Target, a response regulator from the Bacillus cereus group (possibly a single domain of it): MQKVVLGMKYEPFYKFFLDHFQGDFDICETNINKFEDVNTYVSQYKPEVLIFAEQFLEFEDEDNKDEKIIELIKSLSKNIRVCYMCIRNIDDPFFDQLKELGITDIFYTPEIDMNRIKQQLKKRANKDNVVFYGTTEPIK

Starting binder, a 114-residue nanobody: QVQLVETGGGLVQPGGSLRLSCTASGFPVSSYAMTWYRQAPGKQRELVAVILGSDGETNYTDSVRGRFTISRDNTKNMVYLQMNSLKPEDTAVYYCNVLKRDSWGQGTQVTVSS

Predicted structure:
Amino acid sequence: MQKVVLGMKYEPFYKFFLDHFQGDFDICETNINKFEDVNTYVSQYKPEVLIFAEQFLEFEDEDNKDEKIIELIKSLSKNIRVCYMCIRNIDDPFFDQLKELGITDIFYTPEIDMNRIKQQLKKRANKDNVVFYGTTEPIK
Amino acid sequence: QVQLVETGGGLVQPGGSLRLSCTASGFPVSSYAMTWYRQAPGKQRELVAVILGSDGETNYTDSVRGRFTISRDNTKNMVYLQMNSLKPEDTAVYYCNVLKRDSWGQGTQVTVSS
């Protein structure tokens, strides 16, 4: 089973990942509150998959969040599959930067469907499999 | 425009019950993860409960698990928090929100005191 680190706070969503991923993935037991701590846990556990949820992490510098996320991704081993979760407009230019870095798994919706995320991650990562999961209408 | 209005708070004795309501407009509650948070005086706002839009699964913070139940009524576009076996430490302003919206309503005050 592939090893997964959840780059997000333990509550409320960790249990949903455990319940749905059990038997298919090995979820590392973590509680990552700050974005700045994500790389430490990744270095410690050396996962095959990082599920990173910007909306469930505290950032020390909110004004430069996009730049800091790019820096993190560039620092990661190329063998790590990054699944990026966010709530942004589908036309946010930040997505183009992520695609340039090879990120293939993007979930941009406030609706979280654990089975869909699991089925996406069971498929091989491929630049042609970029997935935008959610609605195109922003919540303002 | 998106609006979320919390009601149902009040003064209750320890061991009592309250049902909080959240009226949503501008989006269907059935399509989004809906949350309840609370903020006690001098404390940071903390998550209490979540209900997922896709399948209605729920989760709770440990301090309320087994005592609180989040639910929704899609036809009225409302979210509820049934609070049972209330304790003085449940005293707080309760807020409902749609997942990851940074704007908060006024909330509803719950006070548990003898």

The site combined a helical face of the target (Pro12, Phe13, Lys15, Phe16, Asp19, His20) with loops carrying Gln55, Phe56, Ile87, Thr109 to Asp113, and Ile139. The binder's CDR2 lay along the helical face, while CDR1 and CDR3 met the loops. Residues are numbered sequentially along each chain, not by an antibody scheme. All structures and binding effects here were computed, not measured.

Each trial placed substitutions in the template, the best binder up to that point. Trial 1 made Leu52Tyr in CDR2, where leucine had packed against target Phe13 and Phe16. It was classed as affinity-reducing in the prediction, and the template stayed. No reliable pose emerged, but a rigid ring with a hydroxyl may have fitted the two phenylalanines less well than leucine.

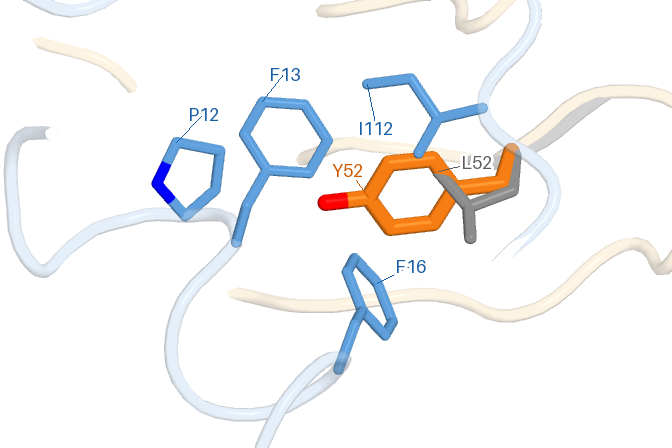
Leu52Tyr overlaid on the template's pose near target Phe13 and Phe16, with the old side chain gray, the new one orange and target residues blue. Dashes in these pictures mark polar contacts in a single prediction; the text goes by what most predictions agree on, which may be fewer bonds.

Trial 2 made Ser31Arg + Thr58Ala + Leu99Ile. Ser31 had grazed target Glu111 and Thr58 target Phe16, while Leu99 in CDR3 had packed against target Phe13, Phe56, Pro110 and Ile112. Through these changes predicted affinity rose, and the variant became the template. Ile99 now lay against target Gln55, Phe56 and Ile87. Arg31 and Ala58 made only light contact, and binder Asn59 lost a hydrogen bond to the backbone of target Pro12. A better hydrophobic fit or a positive charge near target Glu111 could have helped, but their shares could not be separated.

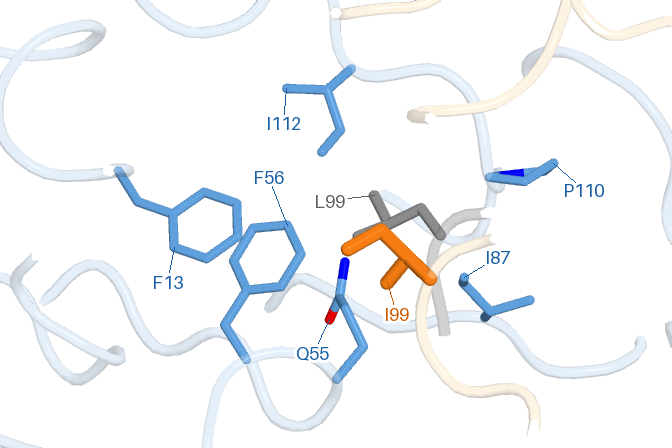
Leu99Ile among target Phe13, Gln55, Phe56, Ile87, Pro110 and Ile112.

Trial 3 made Tyr32Leu + Leu52Phe + Ile99Ala. Tyr32 in CDR1 had rested on target Pro110 and Ile139, Leu52 on target Phe16 and Ile112, and Ile99 on target Gln55, Phe56 and Ile87. In short, the prediction was far worse, and the set was dropped. The complex could not be modelled with confidence. A ring at 52 echoed trial 1, and alanine at 99 removed much hydrophobic surface, but no single substitution could be blamed.

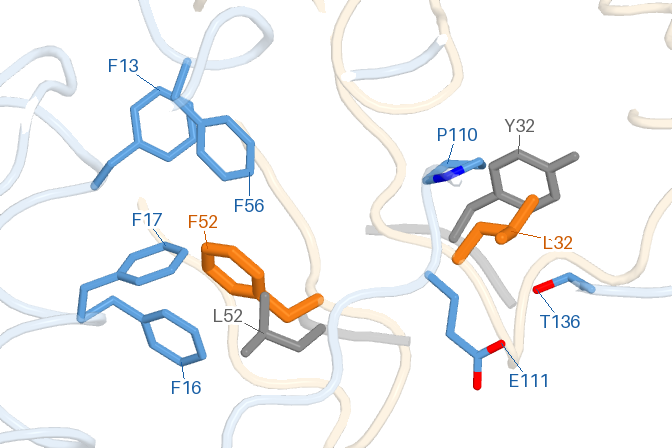
Leu52Phe and Tyr32Leu with target Phe13, Phe16, Pro110 and Glu111.

Trial 4 made Ser54Glu in CDR2. The serine had hydrogen-bonded to the backbone of target Ile112 and packed against target Asp113. With glutamate, the binder was expected to bind far less tightly, so serine stayed. There was no dependable pose to inspect. A longer, negative side chain probably suited neither the close backbone contact nor the acidic target residues Glu111 and Asp113.

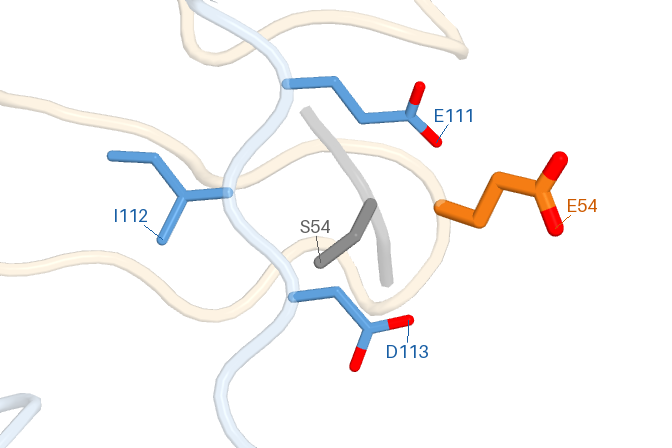
Ser54Glu beside target Glu111, Ile112 and Asp113.

Trial 5 made Val50Asp + Gly53Arg + Ser54Phe, all in CDR2. Val50 had packed against target Pro12, Phe13 and Phe16, Gly53 had brushed target Glu111, and Ser54 had held its contacts with target Ile112 and Asp113. The result was likely a far poorer binder than the template and was discarded. Its placement was uncertain. Aspartate would have put a charge on a nonpolar patch, and the two large side chains may have crowded the target loop.

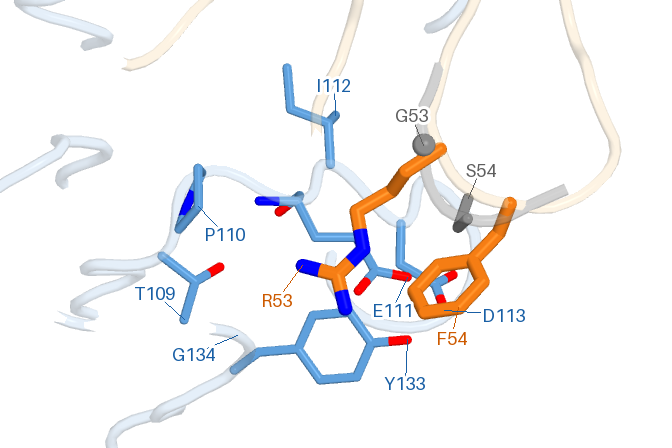
Ser54Phe and Gly53Arg overlaid on the template's pose near target Glu111, Ile112 and Asp113.

Trial 6 made Lys100Gly in CDR3. The lysine had packed against target Gln55 and sat near another positive charge, target Lys65. With glycine in place, computed binding rose sharply, and this became the template. Gly100 only skimmed target Ile87, but other binder residues gained packing: Phe27 on target Ile139, Tyr32 on target Glu111 and Ile99 on target Thr109. Removing the side chain probably eased repulsion and crowding, letting the neighboring loops settle closer.

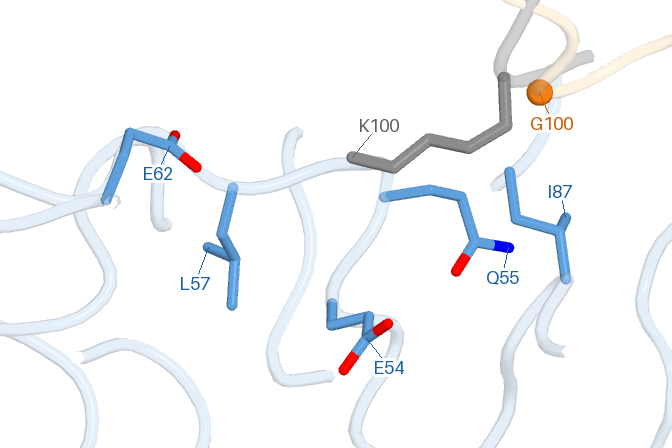
Lys100Gly near target Glu54, Gln55 and Ile87.

Trial 7 made Ser54Arg + Glu57Tyr + Ile99Arg. Ser54 had packed against target Asp113, and Ile99 against target Phe13, Phe56, Thr109 and Pro110. Glu57 had touched target Phe16 and hydrogen-bonded to target His20, close to the like charge of target Asp19. The set was classed as strongly affinity-reducing in the prediction and was not kept. It gave no trustworthy pose. A charge in the largely hydrophobic space around 99 was one plausible cause, and added bulk at 54 another.

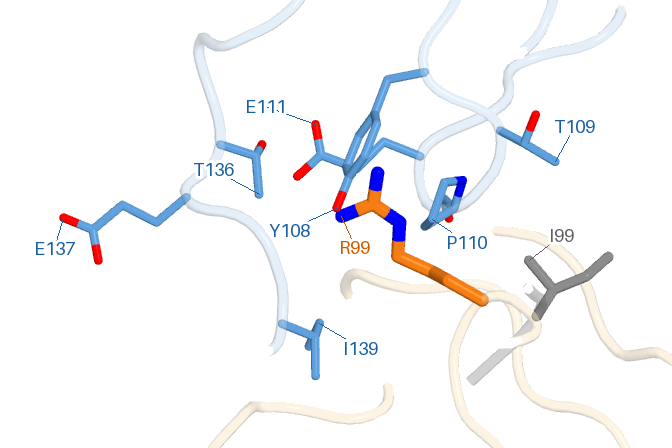
Ile99Arg overlaid on the template's pose near target Thr109, Pro110 and Glu111.

Trial 8 made Ala33Ile + Val50Gln + Ala58Phe. Ala33 had formed a backbone-to-backbone hydrogen bond with target Pro110, Val50 had packed against target Phe16, and Ala58 had lightly touched the same ring. These changes brought a steep fall in predicted affinity, and the template stayed. No convincing complex was obtained. All three side chains were larger, and glutamine was also polar, so crowding or a poor match to the nonpolar face may have been responsible.

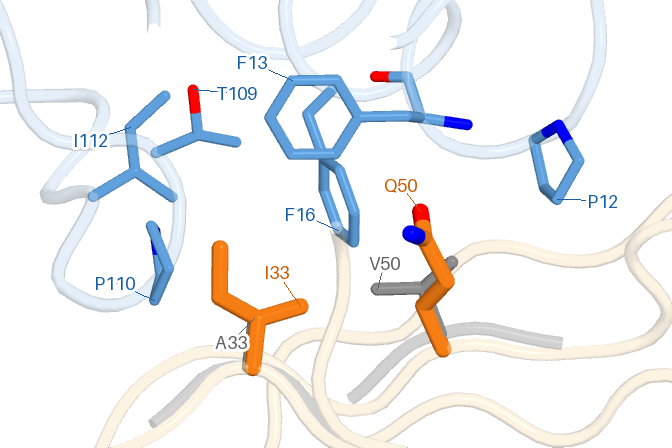
Ala33Ile and Val50Gln near target Pro12, Phe13, Phe16 and Pro110.

Trial 9 made Tyr32Arg, replacing a ring that had packed against target Pro110, Glu111 and Ile139. The computed verdict was far worse, and tyrosine stayed. Arg32 still reached target Pro110 and Ile139 but lost target Glu111, despite their opposite charges. Binder Tyr60 lost a backbone hydrogen bond to target Lys15, and Ile99 left target Thr109. Some new packing on target Phe13 and Ile112 did not compensate. Position 32 seemed to prefer a hydrophobic side chain to a charged one.

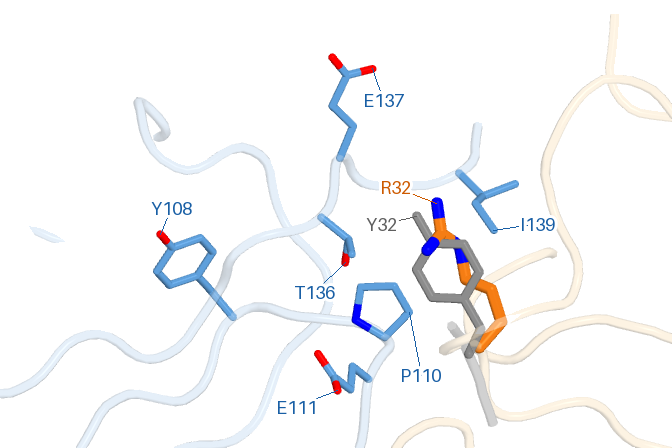
Tyr32Arg among target Pro110, Glu111, Glu137 and Ile139.

Trial 10 made Pro28Thr + Tyr32Leu + Glu57Ser. Pro28 had no steady contact, Tyr32 had lain on target Pro110, Glu111 and Ile139, and Glu57 had touched target Phe16 and bonded to target His20 near Asp19. With these, the binder was expected to bind more tightly, and it became the template. Leu32 kept all three of tyrosine's partners, while Thr28 stayed clear of the target. Ser57 made only faint contact, binder Asp55 took up a hydrogen bond to target His20, and binder Phe27 left target Ile139. Removing a negative charge near target Asp19 may have helped, though no substitution was tested alone. Leucine's tolerance here suggested that the other changes had driven the loss in trial 3.

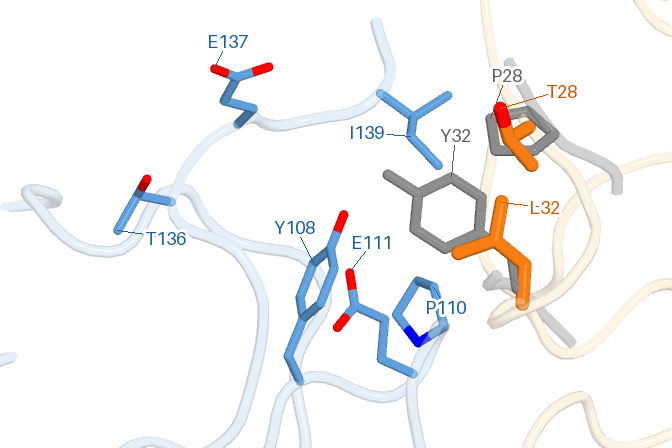
Tyr32Leu and Pro28Thr, shown with target Pro110, Glu111 and Ile139.

Trial 11 made Leu52Arg + Asp55Glu + Ser57Thr. Leu52 had packed against target Phe16, Asp55 had hydrogen-bonded to target His20, and Ser57 had grazed both. This was likely a much weaker binder than the template and was set aside. The pose was unresolved. Arginine on the aromatic patch was the most drastic change and a reasonable suspect, although the extra length at 55 might also have disturbed the hydrogen bond.

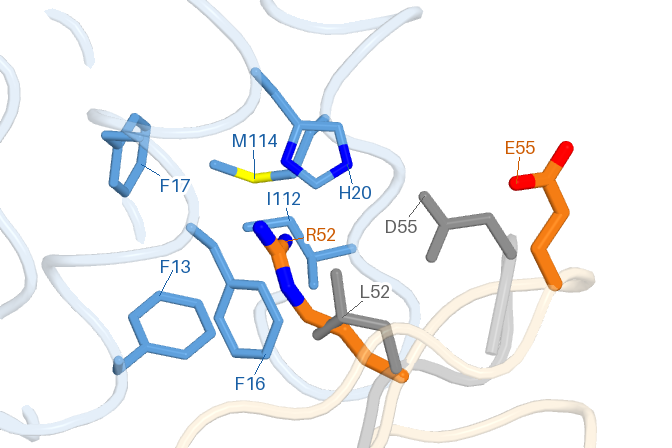
Leu52Arg and Asp55Glu overlaid on the template's pose near target Phe13, Phe16 and His20.

Trial 12 made Leu32Ser + Ser57Thr + Ile99Trp. Leu32 had covered target Pro110, Glu111 and Ile139, Ser57 had brushed target Phe16 and His20, and Ile99 had packed against target Phe13, Phe56, Thr109 and Pro110. With these in place, predicted binding fell sharply, and the template stayed. Trp99 spread onto target Ala53, Met85, Cys86, Ile87 and Ile112 and hydrogen-bonded to the backbone of target Thr109 and Pro110. Ser32, however, retained only target Pro110, and binder Asn59 lost its bond to target Asp19. Thr57 changed little. The lost packing at 32 may have outweighed the gains, or the indole may have fitted only with strain.

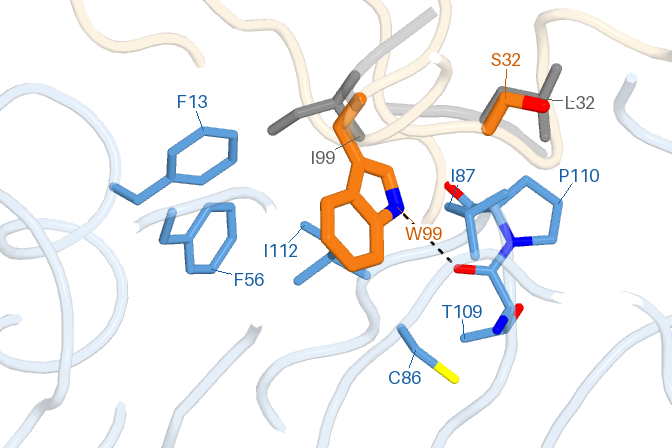
Ile99Trp and Leu32Ser with target Phe13, Phe56, Ile87, Thr109 and Pro110.

Trial 13 made Val50Trp, where valine had packed against target Phe16. The prediction classed it as strongly affinity-reducing, and valine stayed. No pose could be assigned with confidence. Tryptophan was probably too large for the space. Together with the earlier sets containing aspartate and glutamine, this pointed to a side chain that was both small and nonpolar.

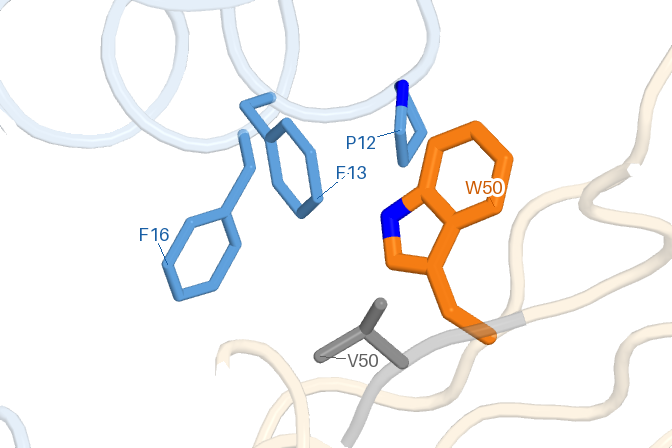
Val50Trp facing target Pro12, Phe13 and Phe16.

Trial 14 made Ser30Arg + Ala58Thr + Gly100Ala. Ser30 had no lasting contact, Ala58 had skimmed target Phe16, and Gly100 target Gln55 and Ile87. Through these changes modelled affinity fell, and they were not kept. Arg30 found no partner, and Thr58 made the same light contact as alanine. Ala100 packed against target Phe56, while binder Asn59 lost target Pro12. Even a methyl group at 100 may have shifted the loop, but the contacts did not settle the cause.

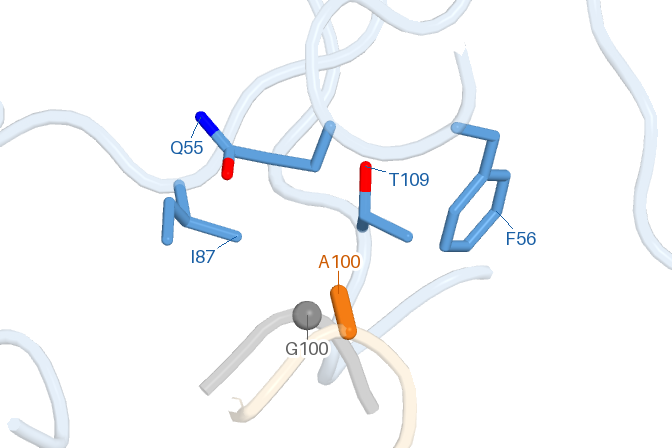
Gly100Ala near target Gln55, Phe56 and Ile87.

Trial 15 made Ala33Leu in CDR1, at the residue whose backbone had hydrogen-bonded to that of target Pro110. In a word, the prediction was worse, so alanine stayed. Leu33 kept that bond and packed against target Phe13 and Pro110, and binder Phe27 and Val50 also gained packing. However, Arg31 lost its salt bridge to target Glu111, Ser54 its bond to the backbone of target Ile112, and Ile99 its contact with target Phe13. The larger side chain seemed to gain its contacts by displacing its neighbors.

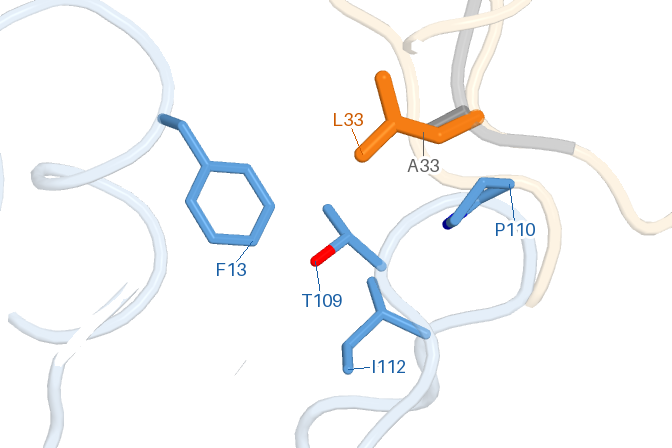
Ala33Leu among target Phe13, Thr109, Pro110 and Ile112.

Trial 16 made Asp55Tyr + Ser57His + Asn59Tyr along CDR2. Asp55 had bonded to target His20, and Ser57 had grazed target Phe16 and His20. Asn59 had packed against target Pro12, Lys15 and Phe16 and hydrogen-bonded to target Asp19. The variant was expected to bind far less tightly and was discarded. It yielded no reliable structure. Three rings may have crowded the helix and broken the hydrogen bonds made by the shorter side chains.

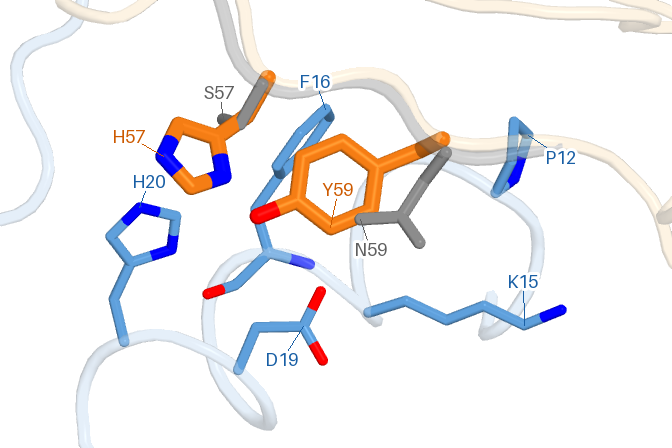
Asn59Tyr and Ser57His overlaid on the template's pose near target Lys15, Phe16, Asp19 and His20.

Trial 17 made Asn59Ser, replacing the amide that had touched target Pro12, Lys15 and Phe16 and bonded to target Asp19. This was likely a poorer binder than the template, which stayed. Ser59 kept only target Phe16, although binder Phe27 regained target Ile139. Serine was apparently too short to span the helical face and reach the aspartate.

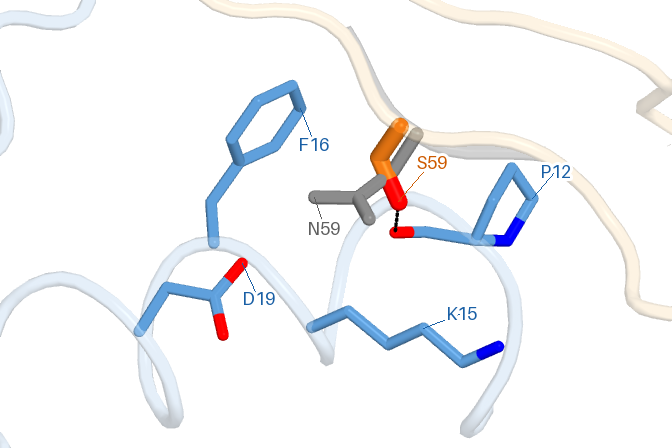
Asn59Ser facing target Pro12, Lys15, Phe16 and Asp19.

The best design overall came from trial 10 and carried Pro28Thr + Ser31Arg + Tyr32Leu + Glu57Ser + Thr58Ala + Leu99Ile + Lys100Gly. It had a confidently modelled interface and was predicted to bind far better than the starting nanobody.

Final binder: QVQLVETGGGLVQPGGSLRLSCTASGFTVSRLAMTWYRQAPGKQRELVAVILGSDGSANYTDSVRGRFTISRDNTKNMVYLQMNSLKPEDTAVYYCNVIGRDSWGQGTQVTVSS

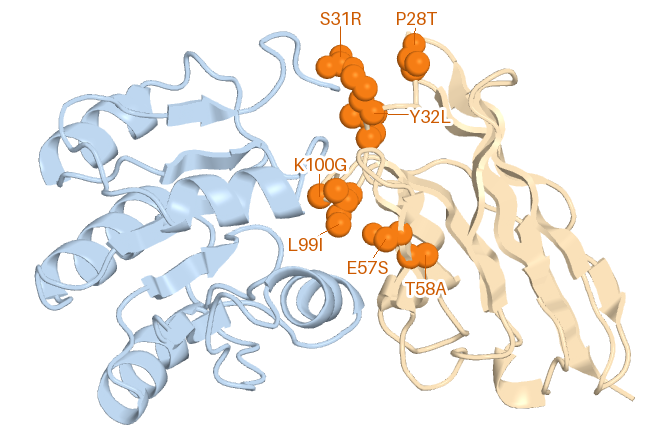
The whole final complex, with the target pale blue, the binder pale orange and the side chains that differ from the start as orange spheres.

The predictions favored compact hydrophobic side chains at the center of this site: binder Val50 and Leu52 on target Phe16, Ile99 among target Phe13, Phe56, Thr109 and Pro110, and Leu32 across target Pro110, Glu111 and Ile139. They also favored very small residues close by. Glycine at 100 gave the only gain traceable to a single substitution, and alanine at 33 allowed a backbone bond to target Pro110 without displacing its neighbors.

Around that center, the favored design used polar partners of suitable reach: binder Ser54 for the backbone of target Ile112, Asn59 for target Asp19, Asp55 for target His20 and Arg31 for target Glu111. The last two, like serine at 57, were never tested in isolation. The predictions argued against rings at binder positions 50 and 52, charge at 32, glutamate at 54, extra bulk at 33 and 100, and a shorter side chain at 59. Combined trials also cautioned against charge at 50, 52 and 99, and against counting on a large side chain's new contacts when existing ones were lost.